Biochemist: An arginine stands out on one helix of our target, the uncharacterized protein PM0491 from Pasteurella multocida, with leucines and acidic residues for neighbours.

The target sequence is: MQLVFSYIEHKSQVIPVCFWKENHQLHPLTGYLNDPMGGLNYFAFLDKVLSMLRDEDIQQGDISSNSWGVEIHGDQVYFCFLFAQEDTSLHFALSRAVLIDILVLWLAFRSQKPVAGYQEVLSFAEA

The starting antibody Fv is: VH: QVQLVQSGAEVKKPGASVKVSCKASGYTFTSYPIHWVRQAPGQGLEWMGYIRPANGETKYNEKFRGKATMTSDTSASTAYMELSSLRSDDTAVYYCARTAKYAYAFKYWGQGTTVTVSS VL: DIVMTQSPSTLSASVGDRVTITCKASQDVNKLVAWYQQKPGKAPKLLISDAKKLTSGVPSRFSGSGSGTEFTLTISSLQPDDFATYFCQQDLLYPLTFGQGTKLEIK

This is the structural model for those sequences.
């Protein structure tokens, strides 16, 4: 599976988006990364999330976005869609370490000058 | 008590190869990558890459691609780094290191292995 | 590659002095910076992670600050044990990169 980070033009702005190359359907991980946590505060949100994930003393924690319930449980992170929490097709689990790696790369991508059409592709081995 | 213990100093001629070992103890060896860091005489630190013992995954600094080969032996809790086609500018101290649990900062270091390449 | 540039390269100071070492990143690295102390013939020792988080067992006279592109390591009152070389490191992106080092010498 390949995760794509891309800058696209939307409403006269160049904005970052994340999607799966093979399937653009709603997915918990890409939904979480794309969730509009209030524009100007997104880096503060990402800073908080990374600070919590990287803190070994935190064994349980809430790193939810506006639309995605995301919880730290030890070495795992669990996702659900907050507006349909019983929809198990939108439940997802990810290694805490893997999520840290993805978020660090996402932070780095979002910290660049926005250039429409610029992309970075991340390949994941399927477990 | 996490401990990384490296093999002893090596003196090699140009064109030879060397294999440095890093034996880990005090933690579950397969739970963390082993990183390798180089320090040439009088110079700073350079990250060379890592190996993830659980699945054999490696990541190399492009500067050392083709020069270094990183492997591990899970049954011996030991990581290895082989340097090939040695040249005089490969003379350095080579460290293995392990990160903190959820950061790339290196909390645990081996004692270093000096590799000297001279004619 | 993210370039980490330290200043000064060499710093002469006396026991009891307050010293500050700076590190500049070539791009925004958020708070993902670590500081190391290295004595001759020894491996580096982690002092600080995430710009300001003091490693367990490191004396409280060491502190870190900064975010984005500028970071500082401060020793509030130098002790004899503090004469060493200090390195910053960014841990945002591979390849992980270190500053060139700051040698702290006795005056």
């Amino acid at each position: 599976m390949q995760l794509v980070f891309s800058y696209i033009e939307h409403k006269s702005q160049v904005i970052p988006v994340c999607f799966w190359k093979e399937n653009h359907q709603l997915h918990p991980l890409t939904g979480y990364l794309n969730d509009p946590m209030g524009g100007l505060n997104y880096f503060a949100f990402l800073d908080k999330v990374l600070s919590m994930l990287r803190d070994e003393d935190i064994q349980q924690g809430d790193i939810s976005s506006n639309s995605w319930g995301v919880e730290i449980h030890g070495d795992q992170v669990y996702f659900c869609f907050l507006f349909a929490q019983e929809d198990t097709s939108l439940h997802f689990a990810l290694s805490r370490a893997v999520l840290i790696d993805i978020l660090v790369l996402w932070l780095a991508f979002r910290s660049q000058k926005p250039v429409a059409g610029y992309q970075e592709v991340l390949s994941f081995a399927e477990a | 008590q996490v401990q990384l213990v490296q093999s002893g100093a090596e003196v090699k001629k140009p064109g030879a190869s060397v294999k440095v070992s890093c034996k880990a103890s005090g933690y579950t060896f397969t739970s963390y990558p082993i990183h390798w860091v180089r320090q040439a005489p009088g110079q700073g630190l350079e990250w060379m890459g890592y190996i993830r013992p659980a699945n054999g995954e490696t990541k190399y600094n492009e500067k050392f691609r083709g020069k270094a080969t990183m492997t591990s032996d899970t049954s011996a809790s030991t990581a290895y780094m082989e340097l090939s086609s040695l040249r005089s500018d490969d003379t350095a101290v080579y460290y293995c290191a392990r990160t903190a649990k959820y950061a790339y900062a290196f909390k645990y270091w081996g004692q270093g292995t000096t590799v000297t390449v001279s004619s | 590659d993210i370039v980490m540039t330290q200043s000064p390269s060499t710093l002469s100071a006396s026991v009891g002095d307050r010293v500050t070492i700076t590190c500049k990143a070539s791009q925004d690295v958020n708070k993902l910076v670590a500081w190391y102390q290295q004595k001759p013939g020894k491996a580096p020792k982690l002092l600080i992670s995430d710009a300001k988080k003091l490693t367990s067992g490191v004396p409280s006279r060491f502190s870190g600050s900064g975010s984005g592109t500028e970071f500082t390591l401060t020793i509030s009152s130098l002790q004899p044990d503090d004469f060493a070389t200090y390195f910053c490191q960014q841990d945002l992106l591979y390849p992980l990169t270190f500053g060139q080092g700051t040698k702290l010498e006795i005056k």

Numbering runs sequentially along each chain. How should I read the comparisons?

Structural biologist: Every structure and binding outcome here comes from computational prediction, not measurement. Each mutant is compared with the parent, meaning the best design so far. Antibody residues are marked heavy or light; the rest are the target's.

Biochemist: What does light Lys31Phe do?

Structural biologist: It is predicted to strengthen binding greatly, and this mutant becomes the parent. The starting antibody cannot be placed reliably, so there are no old contacts to compare. The new ring, in CDR-L1, rests against target Asp47, Leu50 and Ser51. A flat side chain probably covers this helical surface better than a flexible lysine.

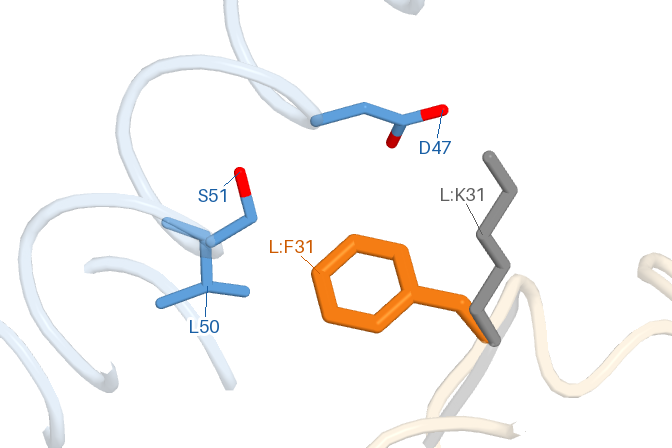
Light Lys31Phe beside target Asp47, Leu50 and Ser51, with the old side chain gray, the new one orange and target residues blue. In every panel, a dashed line is a polar contact in that particular model; some don't hold up in repeat predictions, and the text doesn't count them.

Biochemist: And heavy Tyr102Ile/light Asn30Arg?

Structural biologist: Computed binding goes down sharply. In the parent, heavy Tyr102 in CDR-H3 lies against target Arg54, Glu56, Arg96 and Ile100 and hydrogen-bonds to Asp75. Light Asn30 hydrogen-bonds to Asp47 and touches Leu107. The mutant has no dependable placement. Isoleucine lacks both the ring and the hydroxyl, though either substitution could be responsible.

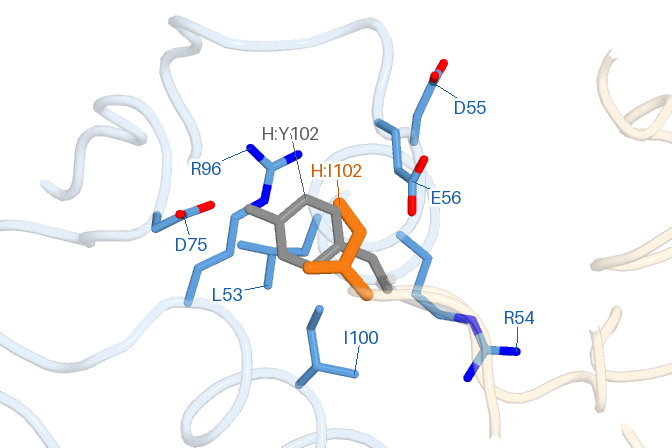
Heavy Tyr102Ile with target Leu53, Arg54, Asp55, Glu56, Asp75, Arg96 and Ile100.

Biochemist: How about heavy Arg52Tyr/Ala103Thr?

Structural biologist: The pair is predicted to be harmless but no help, so the parent stays. Heavy position 52 makes no lasting contact with either side chain. Threonine sits against target Arg54, which alanine only grazed. Elsewhere, heavy Lys107 pairs with Glu56 and light Lys53 meets Asp55, while light Leu92 leaves Leu107.

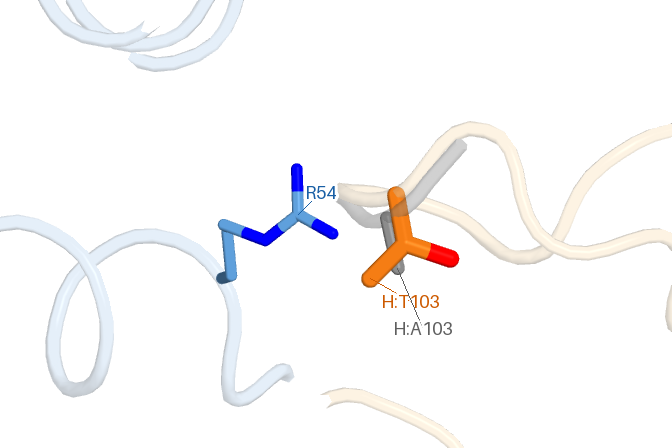
Heavy Ala103Thr next to target Arg54.

Biochemist: What about heavy Ala103Thr/Tyr104His?

Structural biologist: That is a predicted gain, and both substitutions carry forward. Threonine again makes fuller contact with target Arg54. However, histidine gives up tyrosine's hydrogen bond to Asp101 without finding a steady partner, and light Leu92 loses Leu107. These contacts do not readily explain the gain.

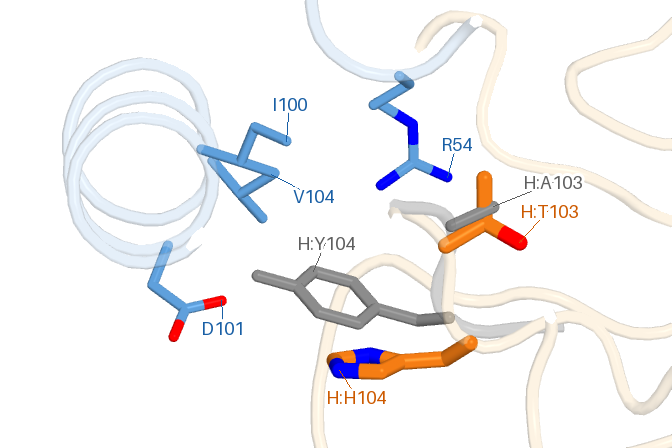
Heavy Ala103Thr/Tyr104His with target Arg54, Ile100, Asp101 and Val104.

Biochemist: What happens with light Leu32Tyr/Lys53His?

Structural biologist: It is predicted to be very harmful. Light Leu32 nestles against target Arg54 and Val104, while light Lys53, in CDR-L2, forms salt bridges with Asp55 and Asp57. With both replaced, the antibody's position becomes uncertain. Extra bulk at the first site and lost charge at the second are both plausible causes.

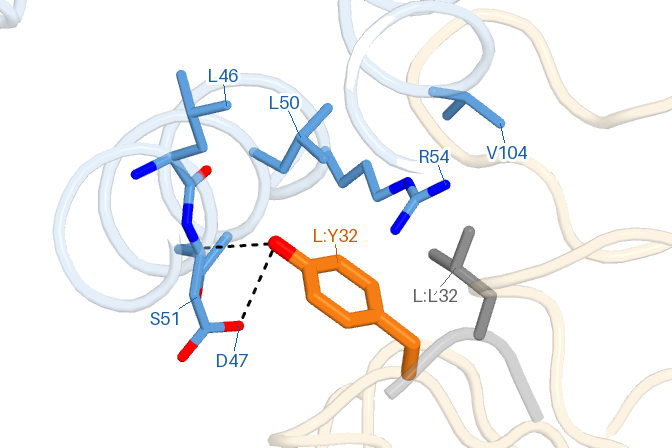
Light Leu32Tyr with target residues including Leu50, Ser51, Arg54 and Val104.

Biochemist: And heavy Lys107Gln/light Lys53Asn?

Structural biologist: A large predicted loss. Heavy Lys107 only brushes target Glu56 in the parent, whereas light Lys53 pairs with Asp55 and Asp57. Neither neutral replacement keeps a stable contact. This acidic stretch seems to favor positive charge nearby, although the two effects cannot be separated.

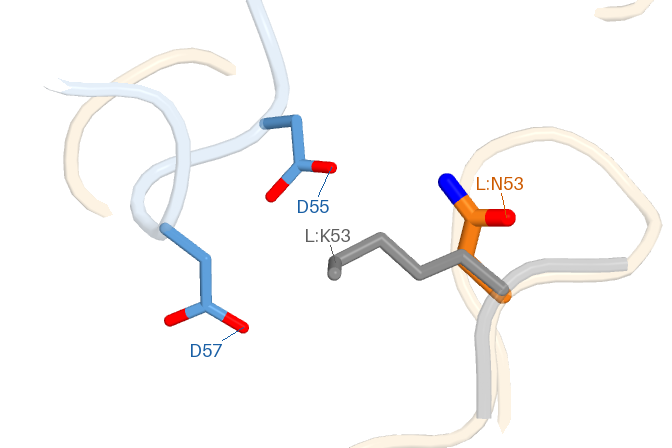
Light Lys53Asn with target Asp55 and Asp57.

Biochemist: How does light Leu32Phe/Asp91Glu fare?

Structural biologist: Computed binding drops steeply. Yet phenylalanine still touches target Arg54 and Val104, and glutamate keeps aspartate's salt bridge to Arg54. Heavy Tyr102 even adds a backbone hydrogen bond with Arg54, and heavy Lys107 a salt bridge to Glu56. The contacts leave the loss unexplained; crowding around the arginine is only a guess.

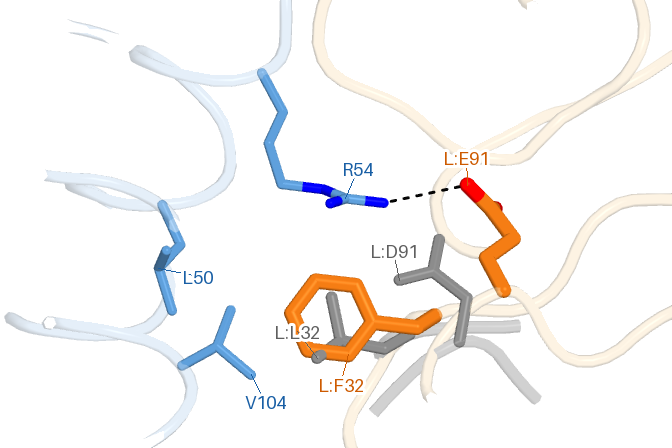
Light Leu32Phe/Asp91Glu with target Leu50, Arg54 and Val104.

Biochemist: What does light Lys53Arg do?

Structural biologist: Computed binding is about level, so lysine stays. Arginine still touches target Asp55 but trades the salt bridges for hydrogen bonds to Ser51, including its backbone. Heavy Lys107 also pairs with Glu56. Apparently either long, positive side chain can serve here.

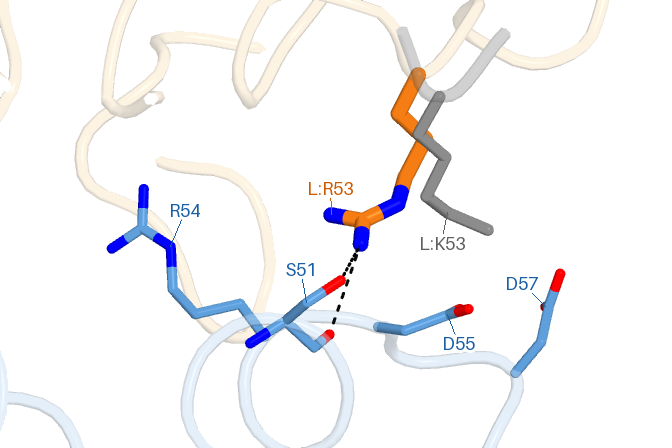
Light Lys53Arg with target Ser51, Arg54, Asp55 and Asp57.

Biochemist: And heavy His104Tyr/light Leu93Phe?

Structural biologist: This mutant is predicted to strengthen binding and becomes the parent. Where histidine had no steady partner, the restored tyrosine hydrogen-bonds to target Asp101 and leans on Val104. In CDR-L3, leucine only skimmed Leu105 and Ala108, whereas phenylalanine settles onto Ala108, whose small side chain may leave room for a ring. Heavy Arg52 also pairs with Asp101, and light Leu92 regains Leu107. Neither substitution can take sole credit.

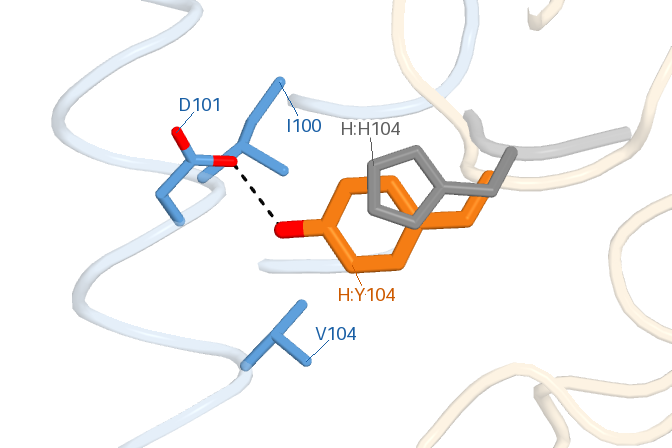
Heavy His104Tyr with target Ile100, Asp101 and Val104.

Biochemist: What about heavy Lys101Arg/Tyr102Asp?

Structural biologist: It is predicted to weaken binding severely. Both original residues hold target Asp75, lysine through a salt bridge and tyrosine through a hydrogen bond. No reliable arrangement emerges for the mutant. Aspartate removes the ring's broad contact and would put negative charge near Glu56 and Asp75, a likely problem, though the other substitution may contribute.

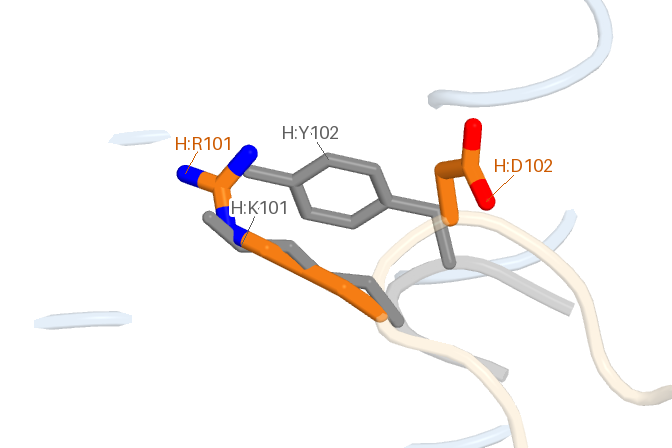
Heavy Lys101Arg/Tyr102Asp with the parent overlaid on the mutant's pose, and no target residue near enough to draw.

Biochemist: How does light Asn30Phe/Phe31Thr compare?

Structural biologist: Computed binding goes down. Light Phe30 keeps target Leu107 and reaches Phe43, but loses the hydrogen bond to Asp47. Light Thr31 supplies such a bond while giving up the ring's contact with Asp47, Leu50 and Ser51. Light Leu92 adds Val104. Moving the ring one position along seems a poor trade.

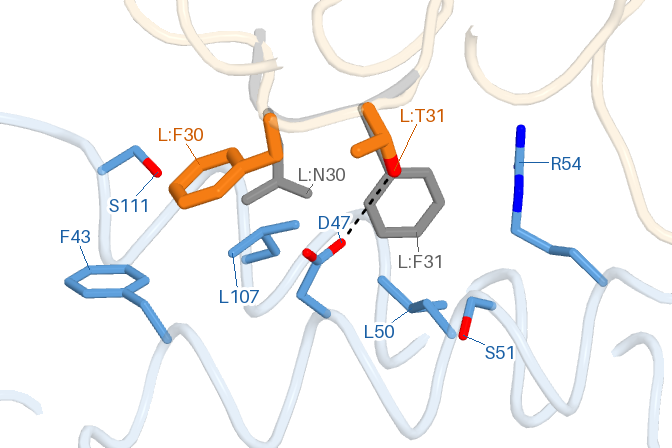
Light Asn30Phe/Phe31Thr with target residues including Phe43, Asp47, Leu50, Ser51 and Leu107.

Biochemist: And light Asp50Pro/Leu92Trp?

Structural biologist: The predicted loss is large. In the parent, light Asp50 forms a salt bridge with target Arg54, and light Leu92 fits against Leu107 and Ala108. The mutant cannot be positioned with confidence. Proline removes the charge and constrains the backbone, and tryptophan may be too large; either could matter.

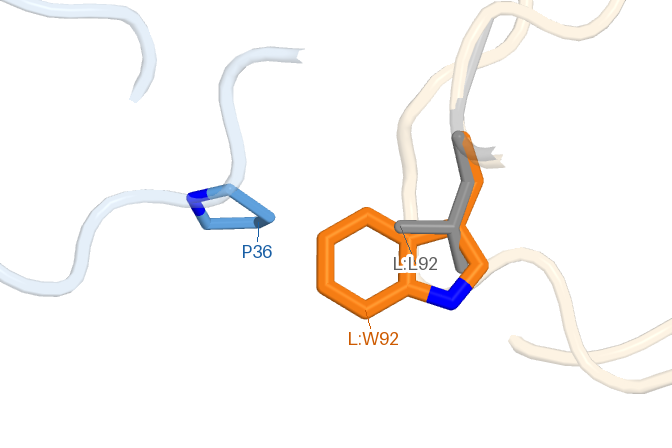
Light Leu92Trp near target Pro36, with the parent overlaid on the mutant's pose.

Biochemist: What comes of heavy Asn55Leu/light Leu32Gln?

Structural biologist: The pair is predicted to be very harmful. Heavy position 55, previously unengaged, now touches target Ala125. Light Gln32 keeps Arg54 but loses Val104, while light Asn30 shifts its packing from Leu107 to Asp47 and light Leu92 leaves Ala108. A polar amide probably suits the greasy surface at Val104 poorly, though it is not tested alone.

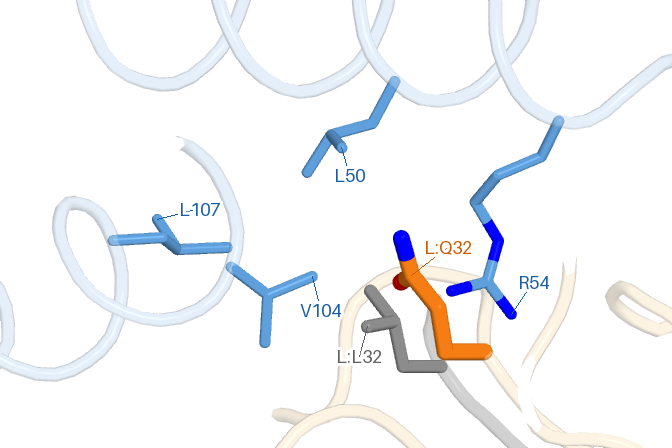
Light Leu32Gln with target Leu50, Arg54, Val104 and Leu107.

Biochemist: And heavy Thr103Val/light Phe31Lys?

Structural biologist: Computed binding falls a long way. Valine touches target Arg54 as threonine did. Lysine forms a salt bridge with Asp47 and a hydrogen bond to Ser51, but the ring's packing disappears. Light Asn30 and Lys53 lose their bonds to Asp47 and Asp57 respectively, although light Phe93 reaches Gln112 and light Tyr94 reaches Leu105. Given the first mutant, the missing ring is the likelier cause.

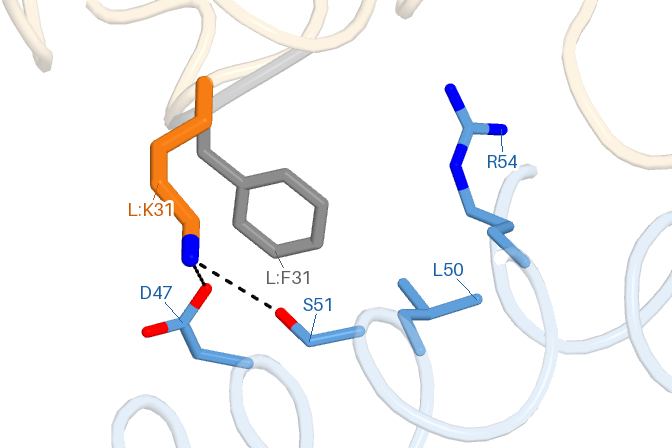
Light Phe31Lys with target Asp47, Leu50, Ser51 and Arg54.

Biochemist: What about heavy Tyr104Lys/light Phe31His?

Structural biologist: It is predicted to be roughly neutral, and the parent is kept. Histidine covers target Asp47, Leu50 and Ser51 as phenylalanine did, adding hydrogen bonds to Asp47 and Ser51. Heavy Lys104 loses tyrosine's contacts with Asp101 and Val104 and brings positive charge close to Arg54. Among other shifts, heavy Arg52 loses its salt bridge and heavy Lys107 gains one. The substitutions may offset each other, or each may matter little.

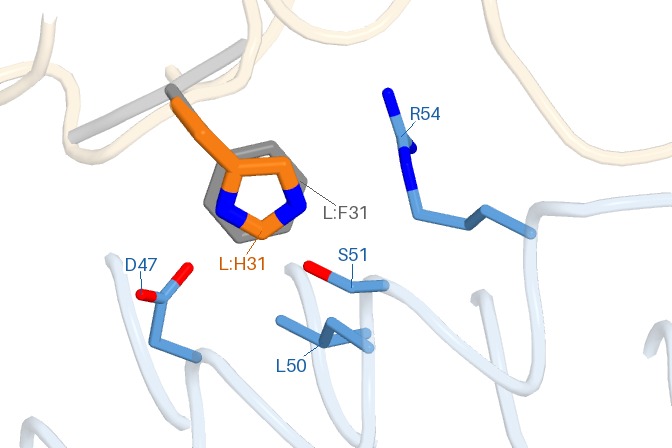
Light Phe31His with target Asp47, Leu50, Ser51 and Arg54.

Biochemist: What does light Leu32Tyr do alone?

Structural biologist: It is predicted to weaken binding. Tyrosine keeps target Arg54 and hydrogen-bonds to the backbone of Ser51, but loses Val104. Despite new contacts elsewhere, heavy Thr103 comes off Arg54, and light Asn30 loses Asp47 and Leu107. This single change suggests that the larger side chain unsettles its neighbours.

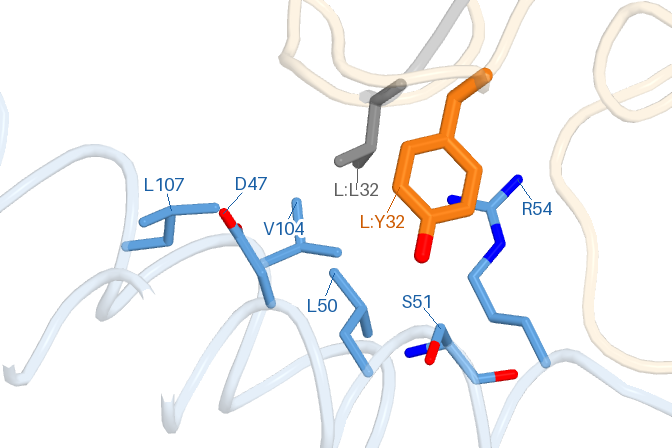
Light Leu32Tyr with target Asp47, Leu50, Ser51, Arg54, Val104 and Leu107.

Biochemist: And light Asn30Ser/Asp91Glu?

Structural biologist: Computed binding goes up slightly, and both substitutions are kept. Serine preserves the hydrogen bond to target Asp47 but not the contact with Leu107, and glutamate preserves the salt bridge to Arg54. Heavy Thr103 loses Arg54 and light Leu32 loses Val104, so the contacts do not account for the small gain. Glutamate's acceptance here hints that the loss with light Leu32Phe/Asp91Glu came from the phenylalanine or the combination.

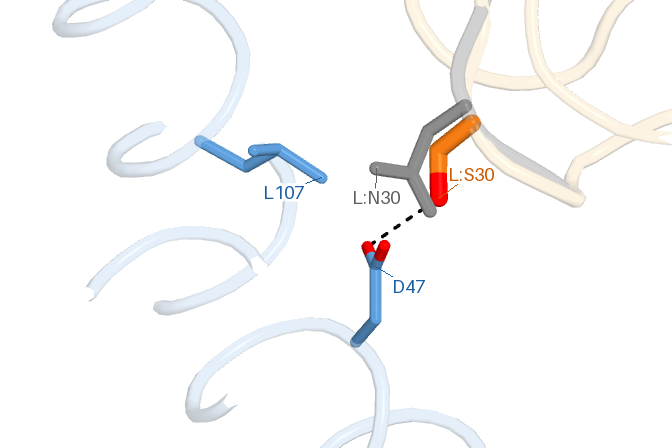
Light Asn30Ser with target Asp47 and Leu107.

Biochemist: Which design is best overall?

Structural biologist: That one, with a large predicted gain over the start and a confidently modelled interface. It carries heavy Ala103Thr and light Asn30Ser/Lys31Phe/Asp91Glu/Leu93Phe.

Its sequence is: VH: QVQLVQSGAEVKKPGASVKVSCKASGYTFTSYPIHWVRQAPGQGLEWMGYIRPANGETKYNEKFRGKATMTSDTSASTAYMELSSLRSDDTAVYYCARTAKYTYAFKYWGQGTTVTVSS VL: DIVMTQSPSTLSASVGDRVTITCKASQDVSFLVAWYQQKPGKAPKLLISDAKKLTSGVPSRFSGSGSGTEFTLTISSLQPDDFATYFCQQELFYPLTFGQGTKLEIK

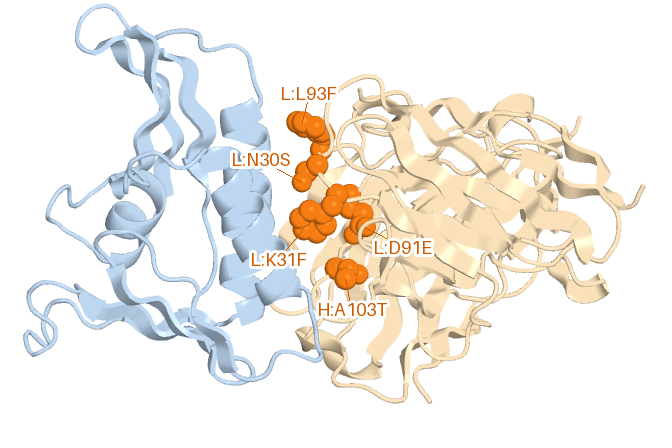
The whole final complex, with the target pale blue, the antibody pale orange and side chains that differ from the start as orange spheres.

Biochemist: So what does this target want from a binder?

Structural biologist: The predictions favor surrounding target Arg54, with acids at light positions 50 and 91 meeting its charge, and heavy Tyr102, light Phe31 and light Leu32 lying against it. The clearest single preferences are at light 31, where phenylalanine far outranks lysine and histidine may also serve, and at light 32, where leucine outranks tyrosine.

Along the target's acidic loops, they favor heavy Lys101 and Tyr102 against Glu56 and Asp75, and a positive side chain at light 53. A small hydrogen-bonding residue at light 30 suits Asp47. Heavy Tyr104 and light Leu92, Phe93 and Tyr94 cover the helical surface from target Asp101 to Ser111, though heavy 104 appears tolerant of change.

They disfavor lysine or threonine at light 31, and aromatic or polar replacements at light 32. Mutants that remove heavy Tyr102, light Asp50 or the charge at light 53 also show large predicted losses, but each carries a second substitution, so those warnings are less certain.